Substitutions in an antibody Fv against a stress-response A/B barrel domain-containing protein from Actinomycetes

Target: MTVHMGMLTLVETSTLADRESIRDGLEALVGVVPGLEKADVHFDLGLKDGNAALVFAMTFDSEESWRGYGAHPAHVAVIQERIAPVLASKSFVQIDGPLA

Starting Fv, numbered sequentially along each chain: VH: DVQLQESGPSLVKPSQTLSLTCSVTGDSVSSGLWSWIRKFPGNRLEYMGYVFLEDIINYNPSLKSRISITRDTSKNQYYLDLNSVTTEDTATYYCANGFGTYWGQGTLVTVSA VL: DIVLTQSPATLSVTPGNSVSLSCRASQSVGNFLHWYQQKSHESPRLLIKYASRRVSGIPSRFRGRGRGTRFRLSINSVETEDFGMYFCQQLGGQPITFGGGTKLEIK

This is the structural model for those sequences.
Amino acid sequence: MTVHMGMLTLVETSTLADRESIRDGLEALVGVVPGLEKADVHFDLGLKDGNAALVFAMTFDSEESWRGYGAHPAHVAVIQERIAPVLASKSFVQIDGPLA
Amino acid sequence: DVQLQESGPSLVKPSQTLSLTCSVTGDSVSSGLWSWIRKFPGNRLEYMGYVFLEDIINYNPSLKSRISITRDTSKNQYYLDLNSVTTEDTATYYCANGFGTYWGQGTLVTVSA
Amino acid sequence: DIVLTQSPATLSVTPGNSVSLSCRASQSVGNFLHWYQQKSHESPRLLIKYASRRVSGIPSRFRGRGRGTRFRLSINSVETEDFGMYFCQQLGGQPITFGGGTKLEIK
């Protein structure tokens, strides 16, 4: 299993609704993107200034499935409509899974 | 608002390359998602492909290696090249922002000897 | 390819009555389905995104529903400007595909 994890830092004008929209979009990819088995999305608690706004972990059945994810139209739609308009910065990693 | 306008030849001979230009105002072609879609006689729509951001490209497999979508950021235009056309490529060609959020007016291209 | 089957092919309606258009996908597309309207001599116009999200400026008489493989577009109290072609589009699989369309015409 391959887990694609990321932390997204959003622009200061972003809202809770923007974070919820991103979460809902990422979760909707499960059962649509081949080999995507799980989407875990959690919002930062706000305990320290400068934290990312949210973290996600997308669990794929294989590295090959993860490689097909990048240009999949459903994933691209989530990026274009929900993430890109509010994104300030991002950091990603791919690790062996599962996490839990 | 984003505005798109197609331009190019209305008649192309079989075996030639169909080349179309989409001129964009109201947004930059260097960011976002830019599509080509065509409508055949009989109202059948086909999604041809898109470019997204700087390096993501997705082409319809039915067009295989015949299709190329490229951009010129200095002119704020993007292009369709469709190689080795046949009469079956006769259609109205649209450029579109996103997967169809905004559409150009469409241009009829006829492929005929 | 994911095939979108739209039915009926033609739907005749008297203005003021309501209609429901069907789009069925050959495989699940989740909620990644859009609806378009195309009137004669015009470009397509996006009506509904993600099965049920009406685009800004689209009248509330247009409603989308569905998930997975079965989707409907309802138009309550059809107006004369509503006649034309309606297409569904899926982005849940590759390639992106459209349905064959439903022609909405005056009875």
């Amino acid at each position: 299993m391959t887990v694609h994890m990321g932390m997204l830092t959003l622009v200061e004008t972003s809202t809770l609704a923007d974070r919820e929209s991103i979460r809902d979009g990422l979760e909707a990819l499960v059962g649509v993107v081949p080999g995507l088995e799980k989407a875990d999305v959690h919002f930062d608690l706000g305990l320290k200034d400068g934290n990312a706004a949210l973290v996600f972990a997308m669990t794929f059945d294989s590295e090959e499935s993860w490689r097909g994810y990048g240009a999949h139209p459903a994933h691209v739609a989530v990026i274009q409509e929900r993430i890109a308009p509010v994104l300030a910065s991002k950091s990603f990693v791919q690790i062996d899974g599962p996490l839990a | 608002d984003v505005q798109l306008q197609e331009s190019g030849p209305s008649l192309v001979k079989p075996s030639q390359t169909l080349s179309l230009t989409c001129s964009v105002t109201g947004d930059s072609v260097s960011s976002g998602l830019w599509s080509w879609i065509r409508k055949f006689p009989g109202n059948r729509l086909e999604y041809m492909g898109y470019v997204f951001l700087e390096d993501i490209i997705n082409y319809n497999p039915s067009l295989k290696s015949r299709i190329s979508i490229t951009r010129d950021t200095s002119k704020n235009q993007y292009y369709l090249d469709l190689n080795s056309v046949t009469t079956e490529d006769t259609a109205t060609y649209y450029c579109a922002n996103g997967f169809g959020t905004y559409w150009g007016q469409g241009t009829l291209v006829t492929v005929s000897a | 390819d994911i095939v979108l089957t739209q039915s009926p092919a033609t739907l005749s309606v008297t203005p003021g009555n309501s209609v429901s258009l069907s789009c069925r996908a050959s495989q699940s597309v989740g909620n990644f389905l859009h609806w378009y309207q195309q009137k004669s001599h015009e470009s397509p116009r996006l009506l509904i995104k993600y099965a049920s999200r009406r685009v800004s400026g689209i009248p509330s008489r247009f409603r989308g529903r569905g998930r997975g493989t079965r989707f409907r577009l309802s138009i309550n109290s059809v107006e004369t400007e509503d006649f034309g072609m309606y297409f569904c589009q899926q982005l849940g699989g590759q390639p992106i595909t459209f349905g064959g369309g439903t022609k909405l015409e005056i009875k």

All structures and outcomes here were computed, and none was measured in an assay.

(1) Engagement of the target by the variant combining heavy-chain p.Leu33Phe and p.Tyr50Arg with light-chain p.Gly30Thr was predicted to wane sharply. In the starting design, heavy-chain Leu33 (CDR-H1) lay against target Gln80, and heavy-chain Tyr50 (CDR-H2) rested on target Val76 while hydrogen-bonding to the Ala71 backbone. Light-chain Gly30 (CDR-L1) only grazed target Val32. Arginine may have suited the uncharged patch poorly, but the variant could not be placed reliably and no substitution was isolated. The starting design remained the incumbent.

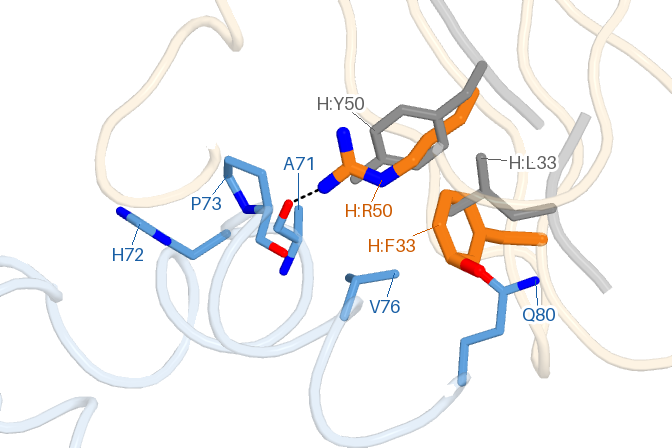
Heavy-chain p.Tyr50Arg and p.Leu33Phe near target Ala71, Val76 and Gln80, with old side chains gray, new ones orange and target residues blue. The close-ups each come from a single predicted structure, whose polar contacts are dashed; the text follows the consensus of the predictions, so the two can differ.

(2) With light-chain p.Gly92Trp installed, the Fv was expected to prove a far inferior binder. Gly92 (CDR-L3) had hydrogen-bonded through its backbone to target His72, and the variant gave no dependable model of the complex. So close a backbone approach probably left no room for an indole ring.

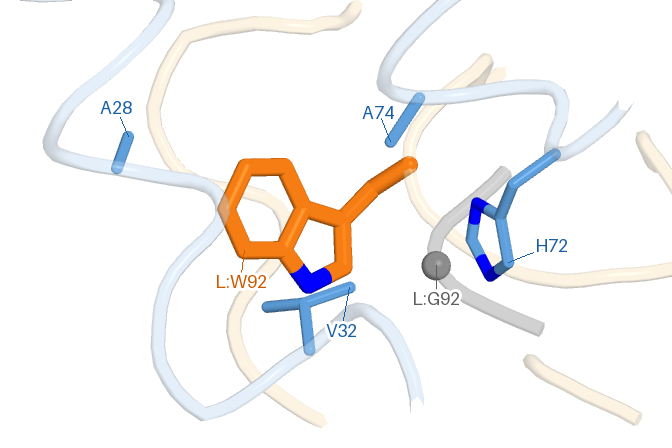
Light-chain p.Gly92Trp with target Val32, His72 and Ala74.

(3) For heavy-chain p.Tyr50Trp with light-chain p.Leu91Val, computed binding was weaker than the incumbent's. Tryptophan lay against target Ala71 and Val76 but lacked the tyrosine's hydrogen bond to the Ala71 backbone, and heavy-chain Asn58 lost its bond to that backbone too. Light-chain Val91 (CDR-L3) preserved the main-chain hydrogen bond with target Ala74. The visible losses thus centered on the heavy chain, although the smaller valine may also have contributed.

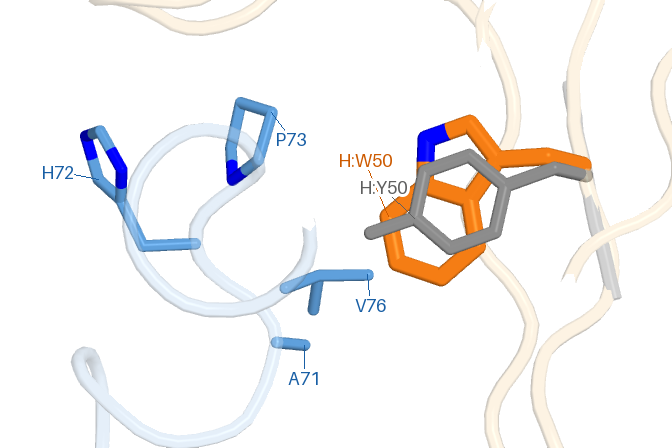
Heavy-chain p.Tyr50Trp with target Ala71, Pro73 and Val76.

(4) When heavy-chain p.Phe52Leu was introduced, the predicted verdict for binding was essentially no change. The CDR-H2 phenylalanine had covered target Val76, Ile79 and Gln80, whereas leucine reached only Gln80, from which heavy-chain Leu33 withdrew. The ring's broader coverage was apparently dispensable in this background. The substitution was not retained.

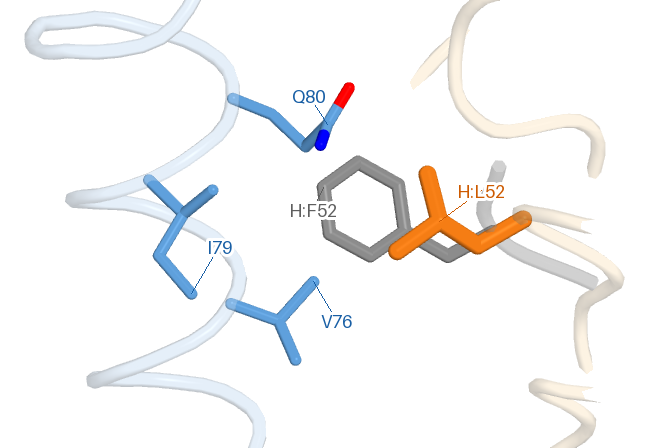
Heavy-chain p.Phe52Leu with target Val76, Ile79 and Gln80.

(5) According to the prediction, heavy-chain p.Gly98Asn made the Fv better at holding the target. Glycine at this CDR-H3 position had scarcely reached target Gln80, but asparagine formed a hydrogen bond with it. A short amide, able to donate and accept such bonds, plausibly suited the neighboring glutamine. This variant became the incumbent.

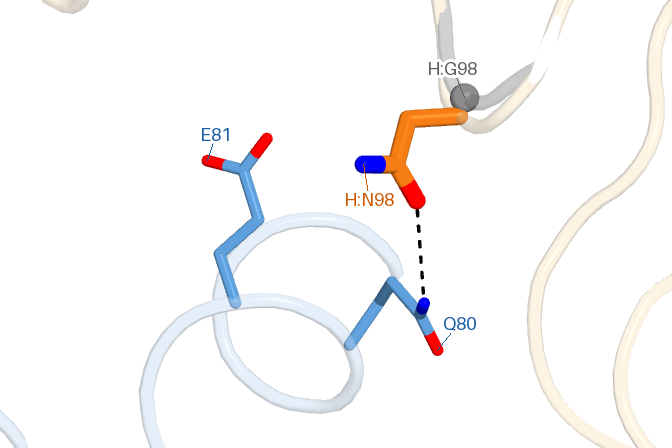
Heavy-chain p.Gly98Asn with target Gln80 and Glu81.

(6) Engagement by the light-chain p.Phe32Leu variant waned in the model. Phe32 (CDR-L1) had spanned a hydrophobic patch formed by target Ala28, Leu29, Val32, Ala74 and Val78. Leucine kept only the Ala74 contact, suggesting that hydrophobicity was insufficient without the breadth of the ring.

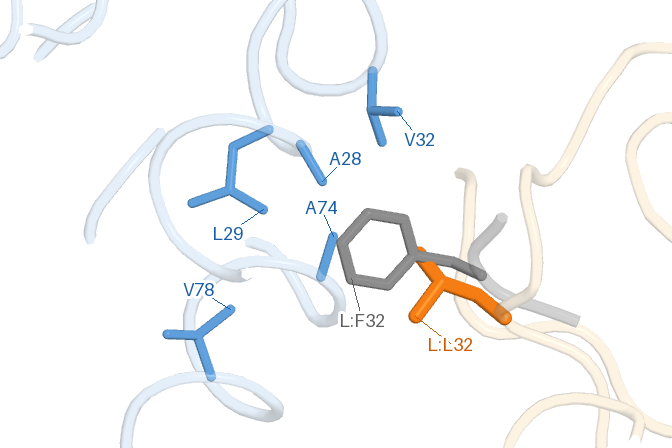
Light-chain p.Phe32Leu with target Ala28, Leu29, Val32, Ala74 and Val78.

(7) With heavy-chain p.Leu33Thr and p.Phe99Ser and light-chain p.Phe32Tyr installed, the Fv was predicted to be a much poorer binder. Heavy-chain Ser99 (CDR-H3) gave up the phenylalanine's packing on target Val76 and Ala77, and light-chain Tyr32 no longer reached target Ala28 or Val78. Heavy-chain Thr33 hydrogen-bonded to target Gln80, but heavy-chain Asn98 lost its bond there and Phe52 its packing. New polar contacts seemingly could not replace the nonpolar coverage, though the individual effects were unresolved.

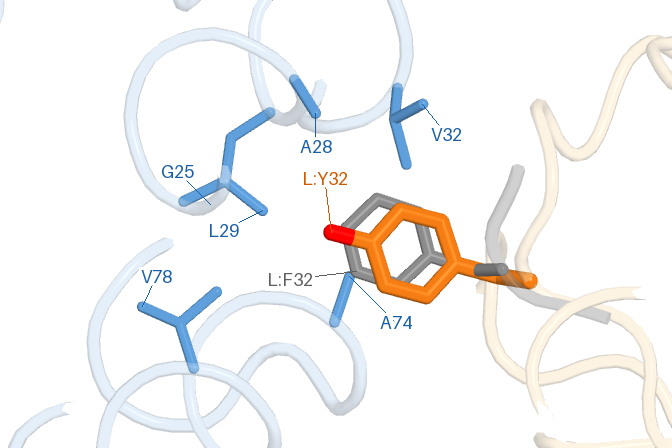
Light-chain p.Phe32Tyr with target Ala28, Leu29, Val32, Ala74 and Val78.

(8) The variant bearing heavy-chain p.Phe99Pro and light-chain p.Leu91Met had weaker modelled binding than the incumbent. Light-chain Met91 kept the backbone bond to target Ala74 and added packing on Pro73 and Ala77, but heavy-chain Pro99 relinquished target Val76 and Ala77. Heavy-chain Asn98 now bonded to target Gln80 through backbone instead, and light-chain Tyr50 lost its hydrogen bond to target Glu81. Removal of the Phe99 ring, shared with variant 7, was a plausible but unisolated cause.

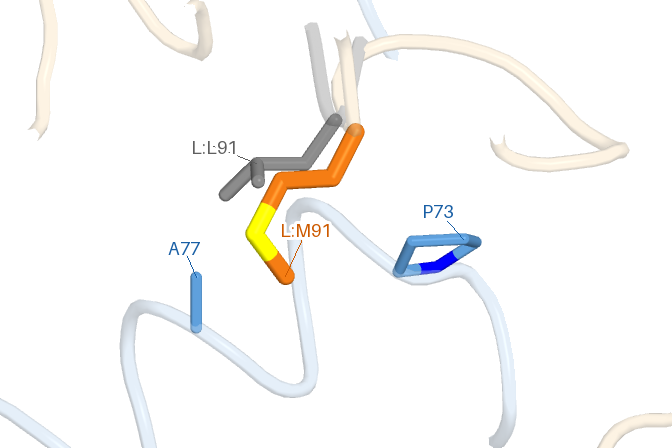
Light-chain p.Leu91Met with target Pro73 and Ala77.

(9) When heavy-chain p.Thr101Glu and light-chain p.Asn31Phe were introduced, the computed verdict was improvement. In CDR-L1, Phe31 packed against target Ala28, which asparagine had only brushed. In CDR-H3, Thr101 had grazed target Glu81, while Glu101 made no persistent contact. Light-chain Arg53 gained a salt bridge to target Glu81 as light-chain Tyr50 lost its hydrogen bond there. Added nonpolar packing and charge pairing may both have helped, and the two substitutions passed together into the incumbent.

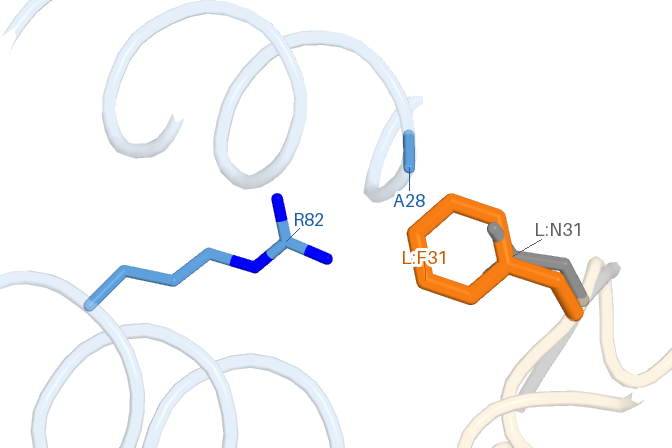
Light-chain p.Asn31Phe with target Ala28 and Arg82.

(10) In the prediction, light-chain p.Tyr50Lys, p.Arg53Gln and p.Leu91Phe made the Fv far worse at holding the target. In CDR-L2, Lys50 exchanged the tyrosine's packing on target Ala77 and Glu81 for a salt bridge to Glu81, but brought positive charge near target Arg82. Gln53 lost both arginine's bridge to Glu81 and its proximity to Arg82. Phe91 kept its backbone bond and reached target Ala77, while light-chain Phe32 lost target Ala77 and Val78. Relocating the charge probably did not compensate for the disturbed aromatic packing.

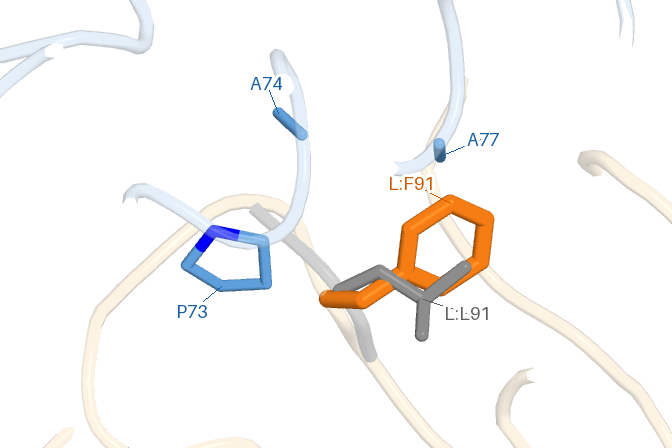
Light-chain p.Leu91Phe with target Pro73, Ala74 and Ala77.

(11) Engagement by the variant carrying heavy-chain p.Phe52Leu and light-chain p.Gly30Leu and p.Tyr50Trp was predicted to fall steeply. Light-chain Leu30 covered target Ala28, Gly31 and Val32, and light-chain Trp50 extended onto target Val78 and Arg82 while hydrogen-bonding to Glu81. Losses included the light-chain Arg53 salt bridge and the contact of heavy-chain residue 52 with target Ile79. Since p.Phe52Leu alone had been neutral earlier, the bulkier light-chain residues were the likelier cause, but the contacts did not explain so large a decline.

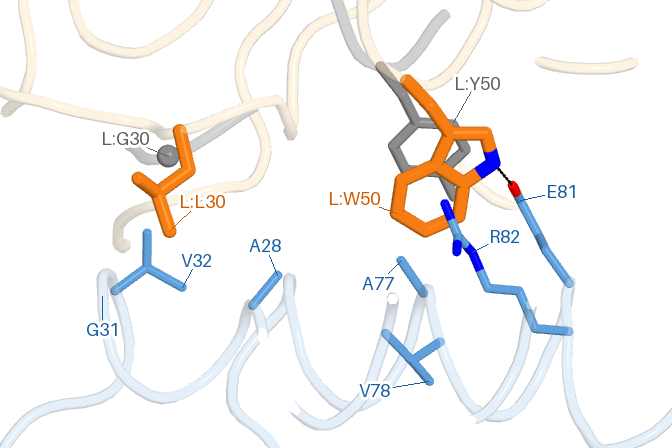
Light-chain p.Tyr50Trp and p.Gly30Leu with target Ala28, Val32, Glu81 and Arg82.

(12) With heavy-chain p.Gly100Pro and light-chain p.Gly30Thr and p.Gln94Asn installed, the Fv was expected to be a superior binder. Light-chain Thr30 packed on target Ala28 and Val32 and hydrogen-bonded to the Ala28 backbone, while light-chain Phe31 spread onto target Asp24 and Arg82. Light-chain Asn94 (CDR-L3) retained packing on target Pro73. Heavy-chain Pro100, like glycine, made no lasting contact, though it may have stiffened CDR-H3. Threonine's small, partly polar side chain offered the clearest explanation, but it had also featured in variant 1 and was never tested alone. All three substitutions were carried forward.

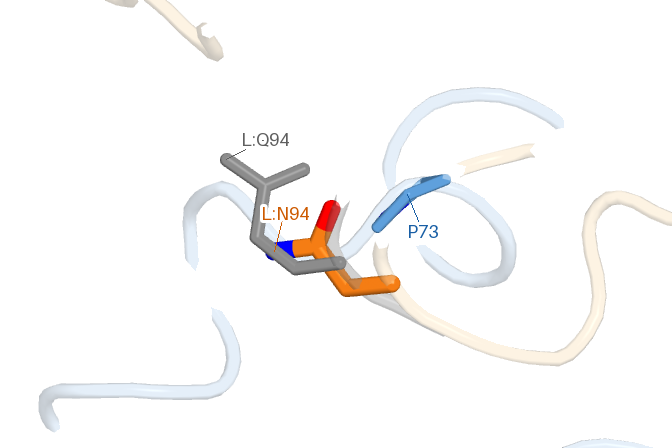
Light-chain p.Gln94Asn with target Pro73.

(13) For heavy-chain p.Tyr50Leu with light-chain p.Phe31Ala, predicted binding was much weaker than the incumbent's. Neither new side chain stayed in touch with the target. The heavy chain lost the tyrosine's contacts with target Ala71 and Val76, and the light chain lost the phenylalanine's with target Asp24, Ala28 and Arg82. Light-chain Thr30 also let go of target Ala28. Both replacements were probably too short, although their shares of the loss could not be separated.

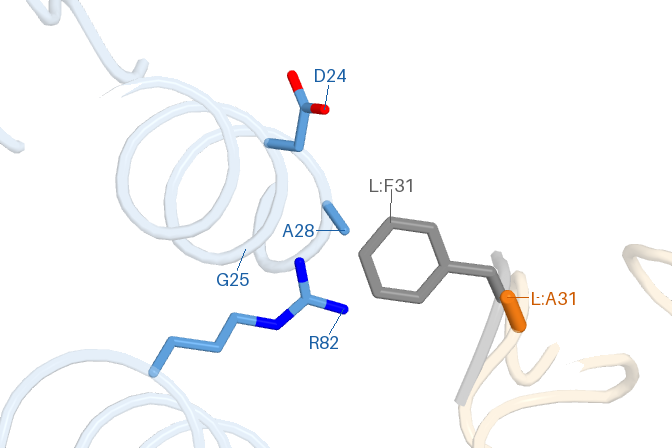
Light-chain p.Phe31Ala with target Asp24, Gly25, Ala28 and Arg82.

(14) When heavy-chain p.Phe52Ile and light-chain p.Gly92Lys were introduced, the computed verdict was severe impairment. No trustworthy binding arrangement emerged. Heavy-chain Phe52 had covered target Val76, Ile79 and Gln80, and light-chain Gly92 had sat lightly against target Val32, His72 and Ala74. Given variants 2 and 4, crowding at position 92 seemed the likelier cause, though branched isoleucine need not have behaved like leucine.

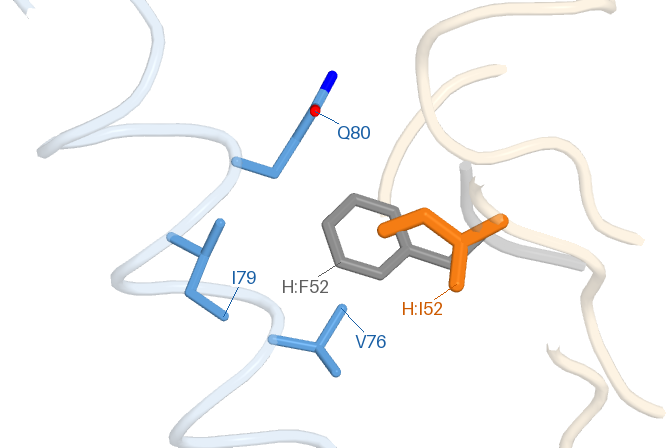
Heavy-chain p.Phe52Ile, laid onto the incumbent's pose, with target Val76, Ile79 and Gln80.

(15) According to the model, heavy-chain p.Ile57Ala with light-chain p.Asn94Asp and p.Pro95Ser made the Fv better at holding the target. Heavy-chain Ala57 (CDR-H2) lost isoleucine's marginal contact with target Ala71, light-chain Asp94 only skimmed target His72 and Pro73, and light-chain position 95 remained without steady contact. Heavy-chain Tyr50, Ile56 and Asn58 all released target Ala71. These losses did not explain the gain, but suggested that the Ala71 contacts were not essential. This variant became the incumbent.

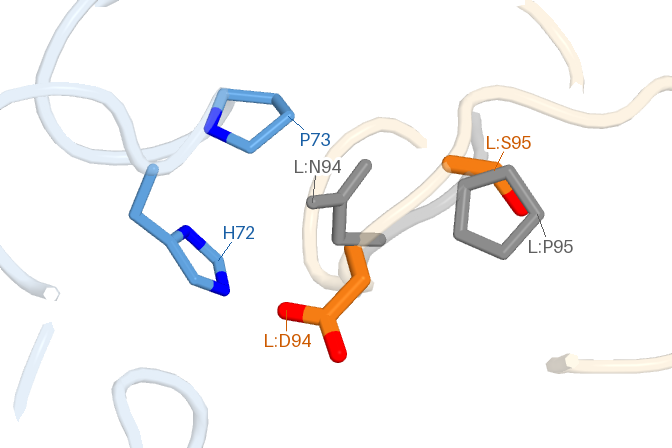
Light-chain p.Asn94Asp and p.Pro95Ser with target His72 and Pro73.

(16) Engagement by the light-chain p.Tyr50His variant was predicted to wane. Histidine hydrogen-bonded to target Glu81 and Arg82 but lost the tyrosine's packing on Glu81, and the salt bridge from light-chain framework Lys49 to Glu81 disappeared. Although heavy-chain contacts with target Ala71 returned, the smaller ring apparently supported the arrangement around Glu81 less well.

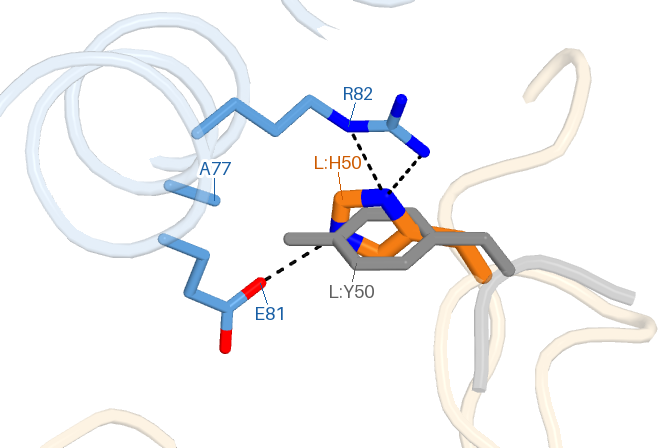
Light-chain p.Tyr50His with target Ala77, Glu81 and Arg82.

Variant 15 was the best design overall, with a confidently modelled interface and far better predicted binding than the starting Fv. It carried heavy-chain p.Ile57Ala, p.Gly98Asn, p.Gly100Pro and p.Thr101Glu, and light-chain p.Gly30Thr, p.Asn31Phe, p.Gln94Asp and p.Pro95Ser.

Final Fv: VH: DVQLQESGPSLVKPSQTLSLTCSVTGDSVSSGLWSWIRKFPGNRLEYMGYVFLEDIANYNPSLKSRISITRDTSKNQYYLDLNSVTTEDTATYYCANNFPEYWGQGTLVTVSA VL: DIVLTQSPATLSVTPGNSVSLSCRASQSVTFFLHWYQQKSHESPRLLIKYASRRVSGIPSRFRGRGRGTRFRLSINSVETEDFGMYFCQQLGGDSITFGGGTKLEIK

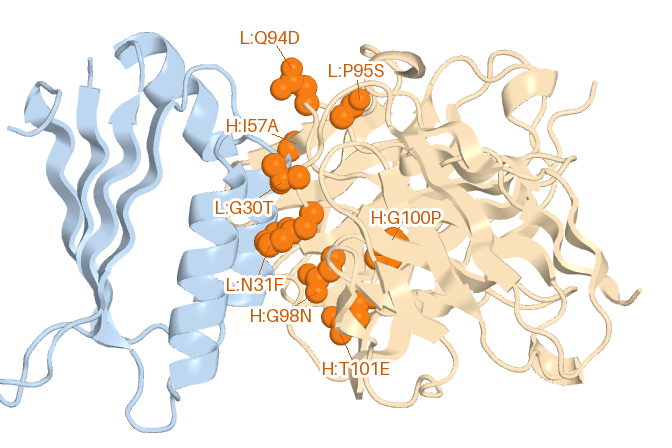
The final complex, with the target pale blue, the Fv pale orange and side chains differing from the start as orange spheres.

Overall, the predictions favored aromatic coverage of the target's helical surface, edged with well-placed polar groups. Light-chain Phe32 over target Ala28, Leu29, Val32, Ala74 and Val78, light-chain Tyr50 against target Glu81 and Arg82, and the short amide of heavy-chain Asn98 at target Gln80 were each supported by a single substitution. Combined variants further favored light-chain Thr30 and Phe31 around target Ala28, and heavy-chain Tyr50 and Phe99 on target Val76. Target Glu81 paired with light-chain Lys49, while target Ala74 bonded to the backbone of light-chain Leu91. Heavy-chain position 52 tolerated leucine alone, and hydrogen bonds to target Ala71 appeared expendable. The predictions disfavored large side chains at light-chain Gly92, shrinking the aromatic residues other than heavy-chain Phe52, and trading their packing for extra hydrogen bonds or charge.